Designing an antibody Fv against a polyhydroxyalkanoic acid system protein

Charged side chains and exposed backbone are already well served by water, so a binder that covers them must replace the interactions it displaces. That is the problem at this site on the polyhydroxyalkanoic acid system protein (PHA_gran_rgn) from Rosistilla, where a strand lies alongside charged helical surface. All structures and outcomes here are computer predictions, not measurements.

Target sequence: MPKVNSQVTNTLGKEKAKEKLDYMAERMERDYGDKVKNMQRVWEEDTLTISFEAMGFKIKSLLSVSEDVVDVESQLPLAAMPFKGMVQTRMVDTLQKMLS

Starting Fv: VH: QVQLVQSGAEVKKPGSSVKVSCKASGGTIRDLIISWVRQAPGQGLEWMGWIDHKRGKTNYAQKFQGRVIITADESSNTAYMELNSLKSEDTAVYYCAKIRKVTYYNPRRYDVLYFDIWGQGTMVTVSS VL: DIVLTQTPLSLPVSLGDQASISCRSSQSLLENNNEENLHWYLQKPGQSPKLLIYKVSNRASGVPDRFSGSGSGTDFTLKISRVEAEDLGVYFCSQNDPSLRITFGAGTKLELK

Computed backbone of the complex, before any changes:
């Protein structure tokens, strides 16, 4: 229910960024799918939703792709909010490297 | 925001064909999935088919298979629906609409489609 | 093919009434599909249909919160908490099958008594 919002610069344009995100999400599922529960990814238009369960927490992130930015909305349970800053920084850094 | 503007009303004779256009603005037709839906006077909505030009895919309702051709032209940013061998029961308003597709990466689920933007409609009258 | 059965086909109301419209699918969504495959459109007199509710319960942009959608499996409901004059028209539900072919319900006409 609590939401954490981030924005990452996109230098690739919308269609290339969507391709990179889709590929990355596929790799994440392959590399981490057995280490978390119920990992899912869903595309609707220009928005990718990734969700999973880890350590009893349900995590959901919405990545909305535009020509110049990617907006990330992460839905973290209250018990995970102390880790908000760490999660946000790692996610932004990963996305920034991929979208540059 | 995407907008869809359709060609004007047409009067046709039985046995002829009609080709209705649907011009997109605020988006590129190649990146859109465009569907055609008709409504006979006083009747409900009837899905005819859709085109996903980027992926080279079309899908037609079984009732219209063999009579309908849905195409898109990137240079004019326009989708088309051609209905052949017209009959009086083809008298209807023809709508184009943009599909939103929800893609699931789960083998037990299939994609979900709904319409978020509709054209203004094109009346096609088939009479002798 | 999926068949969507809407009831009632005609729903006469007074302004301010609560209204409820049903859409039933011939195919269970719980077995082979997700529960997000039912959508509602409103066609006002003389206009094109417009998206009202998508994926069962999500209101389209600009749709007032007096509209709500619910349901699962084969049974889905659209409710209007207080009918206003601008709500009059024909309501259609829709669904697609695994081959991505789309079906509409026959429509429910919301009209004044």

Numbering runs sequentially along each chain. Binder residues are labelled VH or VL, and unlabelled residues belong to the target. The site comprises helical K14, E15, K18, D22 and E29, the strand from Q40 to E44, and the flanking loop residues M39 and E45. Initially, CDR-H3 hydrogen bonds to the strand's backbone, while basic binder residues pair with E15, E44 and E45. Each trial is compared with the parent sequence, meaning the best design so far.

In trial 1, predicted affinity following VH D31->R + VH Y114->K + VL K55->R turns out lower. In the parent, VH D31 of CDR-H1 sits near the like-charged E15, while VH Y114 of CDR-H3 and VL K55 of CDR-L2 engage E44. Adding positive charge near glutamates seems sensible, but the variant has no reliable modelled placement, so the cause is unclear.

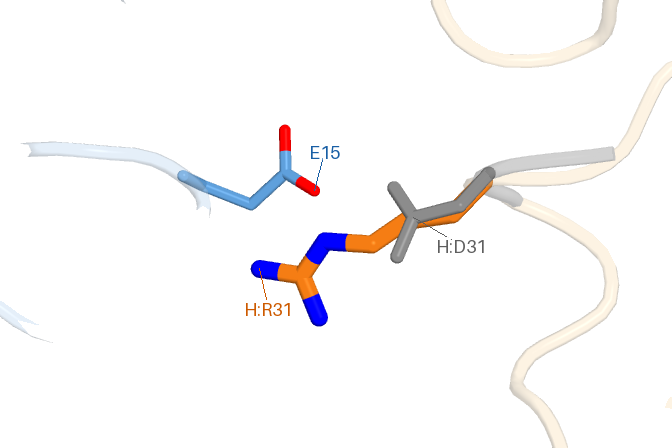
VH D31->R near E15, overlaid on the parent pose, with the old side chain gray, the new one orange and target residues blue. These views use one predicted model apiece and draw its polar contacts as dashes; the description keeps to bonds found in a majority of the models.

In trial 2, the binder bearing VH V102->I + VH Y105->R + VH N106->S + VL N58->D is predicted to stick far better than the parent. Within CDR-H3, VH R105 turns the tyrosine's hydrogen bond to D22 into a salt bridge, giving up contact with W43 but keeping the backbone bond to R41. VH S106, unlike the asparagine, engages the target: it hydrogen bonds to E29 and the R41 backbone and rests against Q40 and R41. VH I102 still touches E44, and VL D58 makes no lasting contact. The new polar bonds plausibly outweigh the loss of the VH Y114 and VL K55 contacts with E44, though no mutation is isolated. All four carry forward.

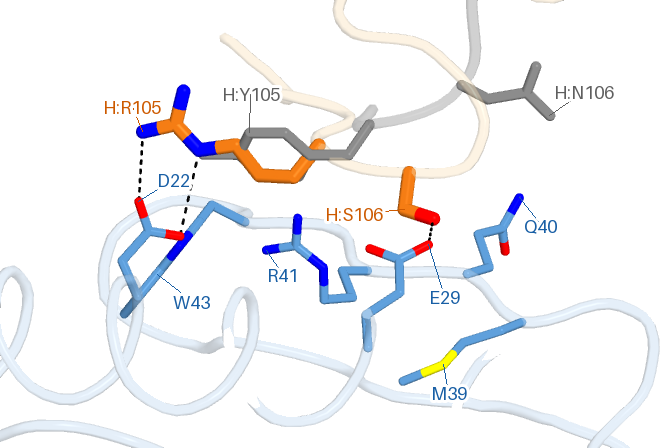
VH Y105->R + VH N106->S with D22, E29, R41 and W43.

In trial 3, should VH R100->Y + VH Y104->I + VH R105->N + VH S106->M be made, predicted recognition deteriorates sharply. The model cannot place this variant with confidence. Losing both arginines removes the charged partners that these CDR-H3 positions offer E44, E45 and D22, a likely cost. The VH Y104 ring against V42 and the serine hydroxyl also go.

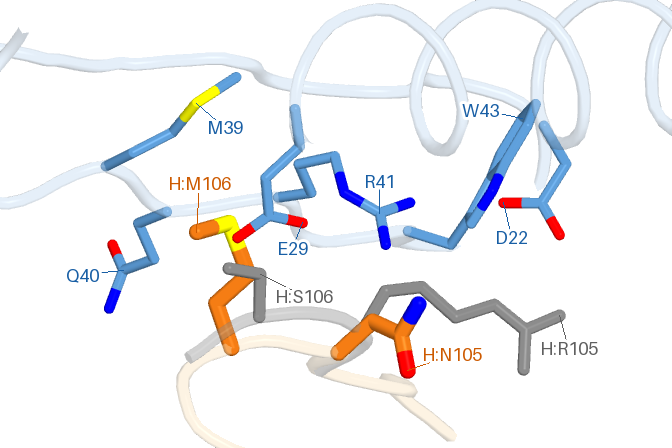
VH R105->N + VH S106->M overlaid on the parent pose near D22, E29 and R41.

In trial 4, swapping in VH T28->S + VH S106->G leaves a much weaker predicted binder. VH 28, in CDR-H1, has no stable contact in either form. VH G106 only grazes E29 and R41, without the serine's hydrogen bonds. Glycine lacks a hydroxyl and loosens the backbone, making it the likelier culprit.

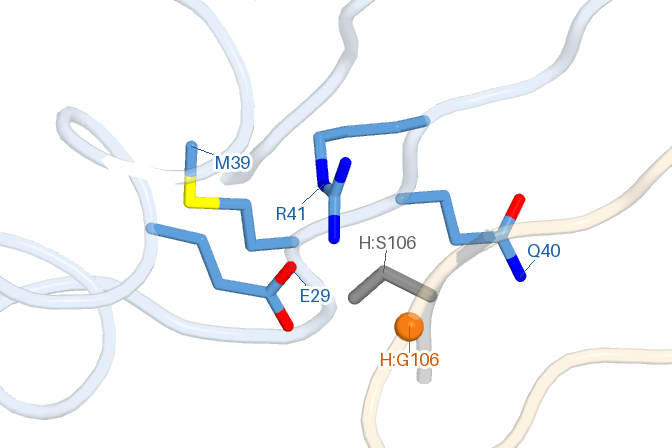
VH S106->G beside E29, Q40 and R41.

In trial 5, the VH T103->I + VL E35->I variant looks, by prediction, like a better binder than the parent. VH I103 keeps the threonine's backbone bond to W43 and adds nonpolar contact with that residue. Both side chains are beta-branched, which suits an extended backbone. VL 35, in CDR-L1, has no persistent contact either way, although removing an acid might help against an acidic site. Both mutations are kept.

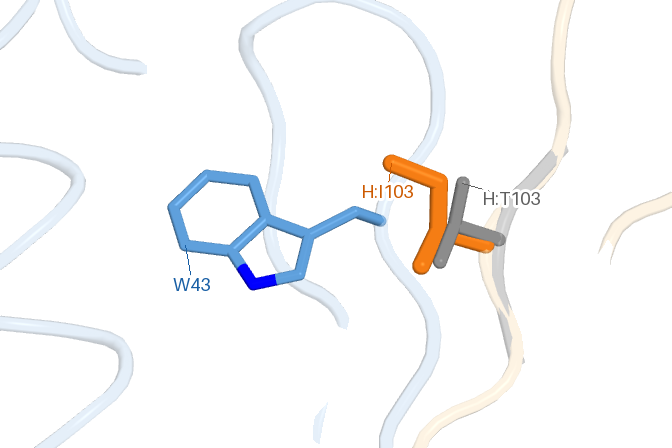
VH T103->I next to W43.

In trial 6, computed affinity following VH R55->H + VH I103->Y + VH P107->E is much lower. The parent's VH R55, in CDR-H2, only brushes E15, and VH P107 brushes M39 and Q40. No trustworthy complex emerges. Tyrosine may fit poorly beside W43, or replacing a rigid proline with an acid may disturb the loop.

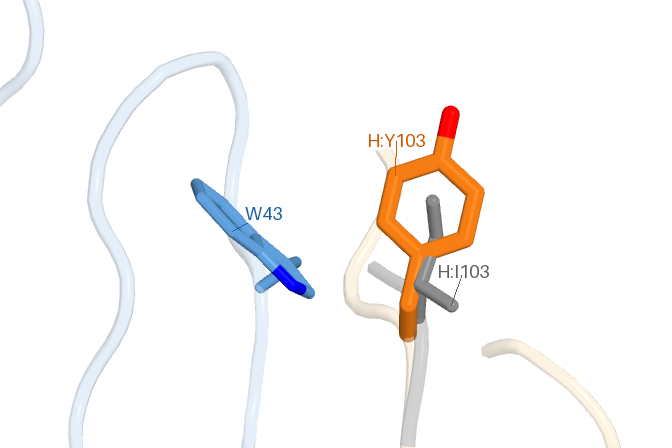
VH I103->Y next to W43.

In trial 7, the binder bearing VH I103->F + VH R105->K + VH S106->R is expected to hold the target far less well. Its placement is uncertain. Lysine preserves the charge that pairs with D22, but phenylalanine adds bulk by W43, and arginine may be too large where the serine nestles against Q40 and R41 and, in this parent, also bonds to the M39 backbone.

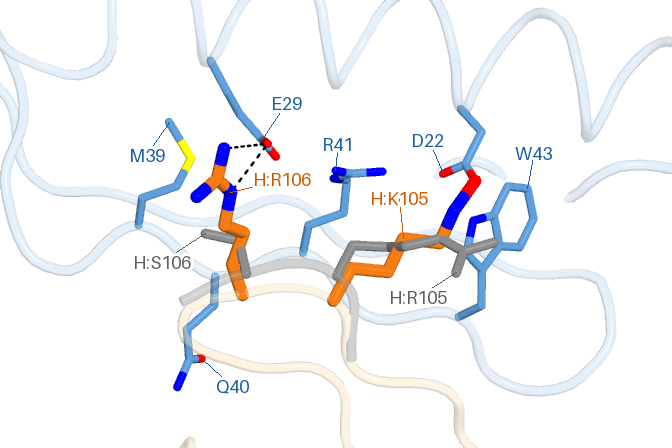
VH R105->K + VH S106->R near D22, E29 and R41.

In trial 8, with VH I103->E + VH R105->Q, modelled recognition deteriorates. Both backbone bonds survive, but VH E103 loses the nonpolar contact with W43, and neutral VH Q105 touches R41 and W43 without a salt bridge to D22. VH R100 switches its salt bridge from E45 to E44, and VH S106 lets go of M39 and Q40. Backbone pairing apparently cannot make up for the side chains.

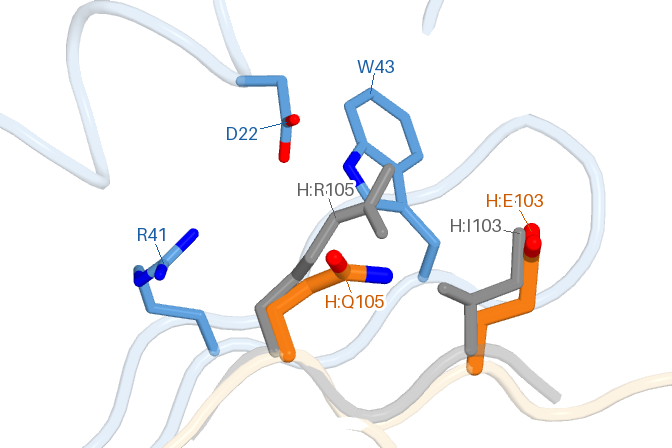
VH I103->E + VH R105->Q with D22, R41 and W43.

In trial 9, introducing VH R30->Y + VH I102->V + VH I103->T + VH S106->N gives a far weaker predicted binder, with no dependable binding geometry. VH R30, in CDR-H1, has no regular target partner, and the other mutations restore starting residues. Since VH R105 remains, that arginine seems insufficient without its neighbours.

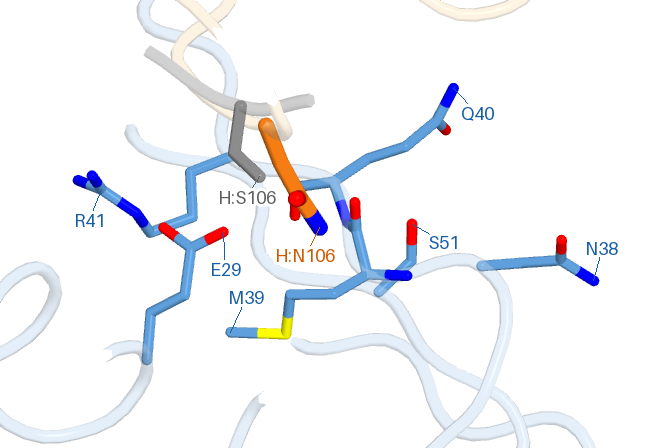
VH S106->N overlaid on the parent pose near E29, M39, Q40 and R41.

In trial 10, the VH I103->V + VH S106->G variant looks much worse than the parent in the model. Valine keeps the backbone bond to W43 but loses the nonpolar contact. Glycine again forfeits the serine's hydrogen bonds, and the neighbouring VH R105 loses its salt bridge to D22. VH D31 and VH D116 also approach the like-charged E15 and E45. The serine may therefore help position the surrounding loop.

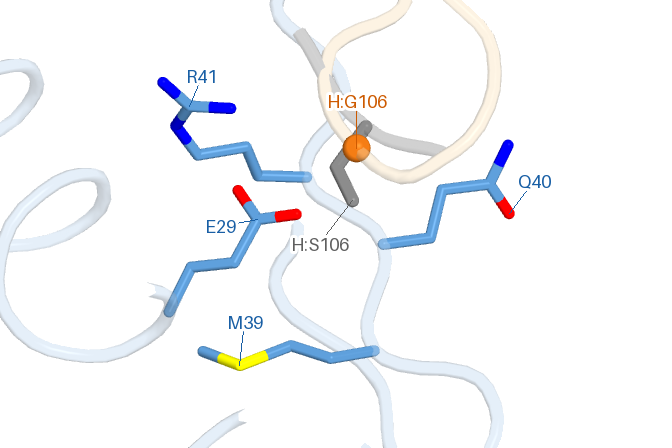
VH S106->G with E29, M39 and R41.

In trial 11, predicted affinity following VH R55->Y + VH Y110->R + VH V112->I turns out higher. VH 55 only skims E15 before and after, and the two CDR-H3 positions form no lasting contacts. Elsewhere, VH D31 gains a salt bridge to K14, but it also nears E15, and VH K54 nears the like-charged K18. VH R100 loses its salt bridge to E45, VH I103 its nonpolar contact with W43, and VH S106 its contact with Q40. These mixed changes do not clearly explain the gain. All three mutations enter the parent.

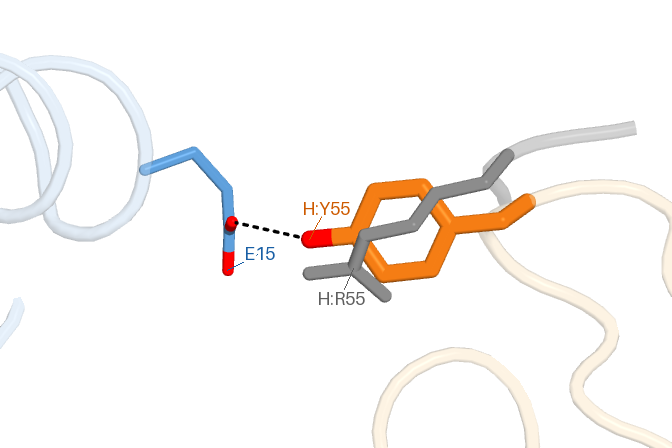
VH R55->Y near E15.

In trial 12, the binder bearing VH K98->R + VH I103->F + VH Y104->L + VH Y114->W is predicted to stick far worse. The model finds no convincing arrangement. These CDR-H3 positions supply a salt bridge to E45, the backbone bond to W43, contact with V42 and a hydrogen bond to E44, respectively. Reshaping them together may spoil the fit along the strand.

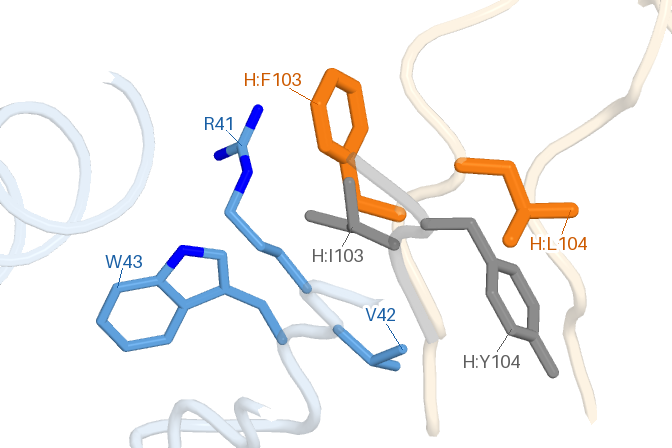
VH I103->F + VH Y104->L overlaid on the parent pose beside R41, V42 and W43.

In trial 13, should VH R100->Y + VH I102->Y be made, expected recognition falls steeply, and the binding mode becomes uncertain. In the parent, VH R100 forms a salt bridge with E44 and lies against E45, while VH I102 touches E44. Tyrosines bring bulk but no positive charge, probably a poor trade beside adjacent glutamates.

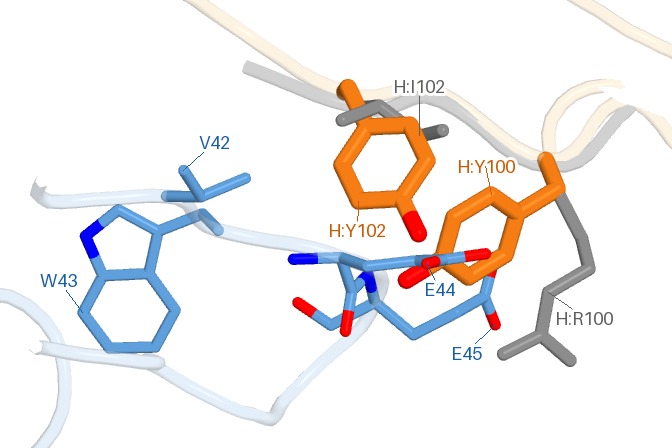
VH R100->Y + VH I102->Y overlaid on the parent pose near E44 and E45.

In trial 14, swapping in VH K54->H + VH I103->E leaves a much weaker binder in the calculation. In CDR-H2, histidine escapes the repulsion from K18 but reduces the E15 salt bridge to a hydrogen bond. VH E103 retains the backbone bond to W43, yet VH S106 loses its bonds to E29 and R41, and VH R105 and VH D116 approach like charges at R41 and E45. An added acid may unsettle the loop on this acidic surface.

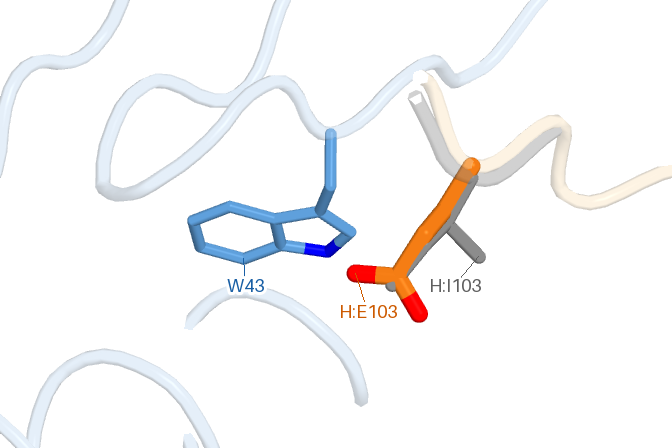
VH I103->E beside W43.

In trial 15, the VH R105->H + VH S106->L variant is predicted to be a far worse binder, and cannot be positioned reliably. Histidine is shorter than arginine and mostly neutral, so it is a doubtful partner for D22. Leucine has no hydroxyl to offer E29 and may crowd R41.

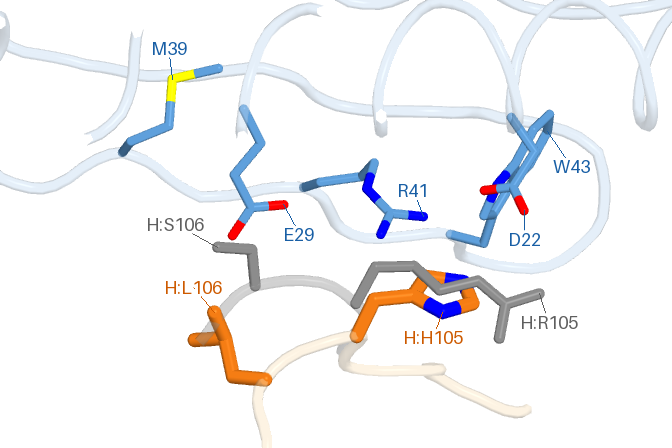
VH R105->H + VH S106->L near D22, E29 and R41.

In trial 16, modelled affinity following VH I103->T + VH R105->Y + VH S106->N is much lower. These reversions to starting residues keep the backbone bond to W43 but lose those to R41. VH Y105 leans on D22, R41 and W43 without a salt bridge, and VH N106 only skirts E29 and M39. Surface contact seems a poor substitute for well-placed polar bonds.

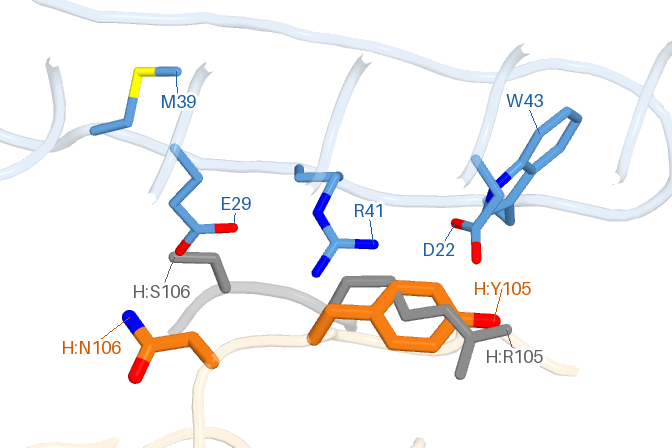
VH R105->Y + VH S106->N with D22, E29, R41 and W43.

In trial 17, the binder bearing VH K54->R + VH I102->L + VH I103->G + VH R105->L is expected to bind far more weakly. No credible pose results. The first two mutations preserve the general chemistry facing E15 and E44, but glycine may slacken the backbone paired with W43, and leucine cannot form the salt bridge to D22.

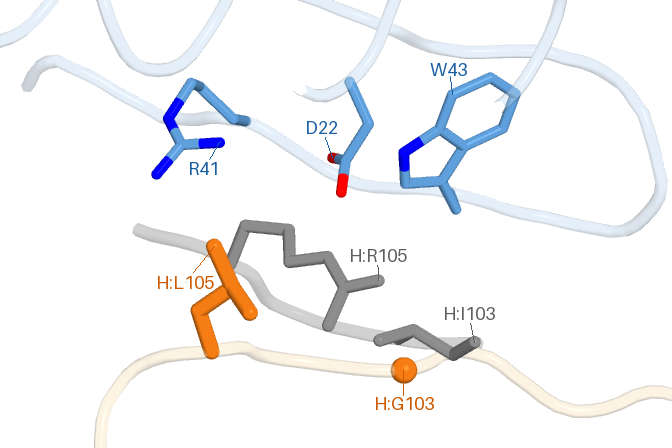
VH I103->G + VH R105->L overlaid on the parent pose near D22, R41 and W43.

The best design is the one from trial 11, which combines the mutations of trials 2, 5 and 11. It is predicted to bind far better than the starting Fv, with a confidently modelled interface.

Final Fv: VH: QVQLVQSGAEVKKPGSSVKVSCKASGGTIRDLIISWVRQAPGQGLEWMGWIDHKYGKTNYAQKFQGRVIITADESSNTAYMELNSLKSEDTAVYYCAKIRKIIYRSPRRRDILYFDIWGQGTMVTVSS VL: DIVLTQTPLSLPVSLGDQASISCRSSQSLLENNNIENLHWYLQKPGQSPKLLIYKVSDRASGVPDRFSGSGSGTDFTLKISRVEAEDLGVYFCSQNDPSLRITFGAGTKLELK

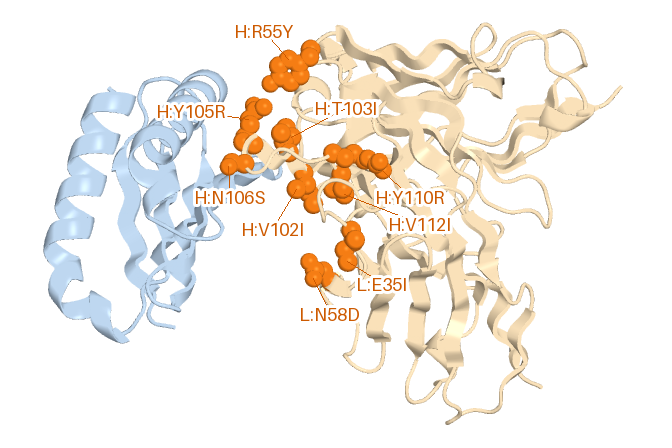
The final complex, with the target pale blue, the binder pale orange and side chains that differ from the start as orange spheres.

The predictions favor a CDR-H3 that pairs its backbone with W43 and R41 while its side chains satisfy the surrounding acids. The best-supported choices are arginine at VH 105, reaching D22, and the small hydroxyl-bearing serine at VH 106, bonding to E29. Isoleucine is favored at VH 103, although its nonpolar contact with W43 does not persist in the final model. VH I102 and VH Y104 cover E44 and V42. Positive charges at VH 54, 98 and 100 meet E15, E45 and E44, while VH Y114 hydrogen bonds to E44 and VH D31 pairs with K14.

The predictions disfavor glycine or larger residues at VH 106, aromatic or acidic residues at VH 103, and loss of the positive charge at VH 100 or VH 105. Every trial combines mutations, so these preferences remain inferences about residues acting together.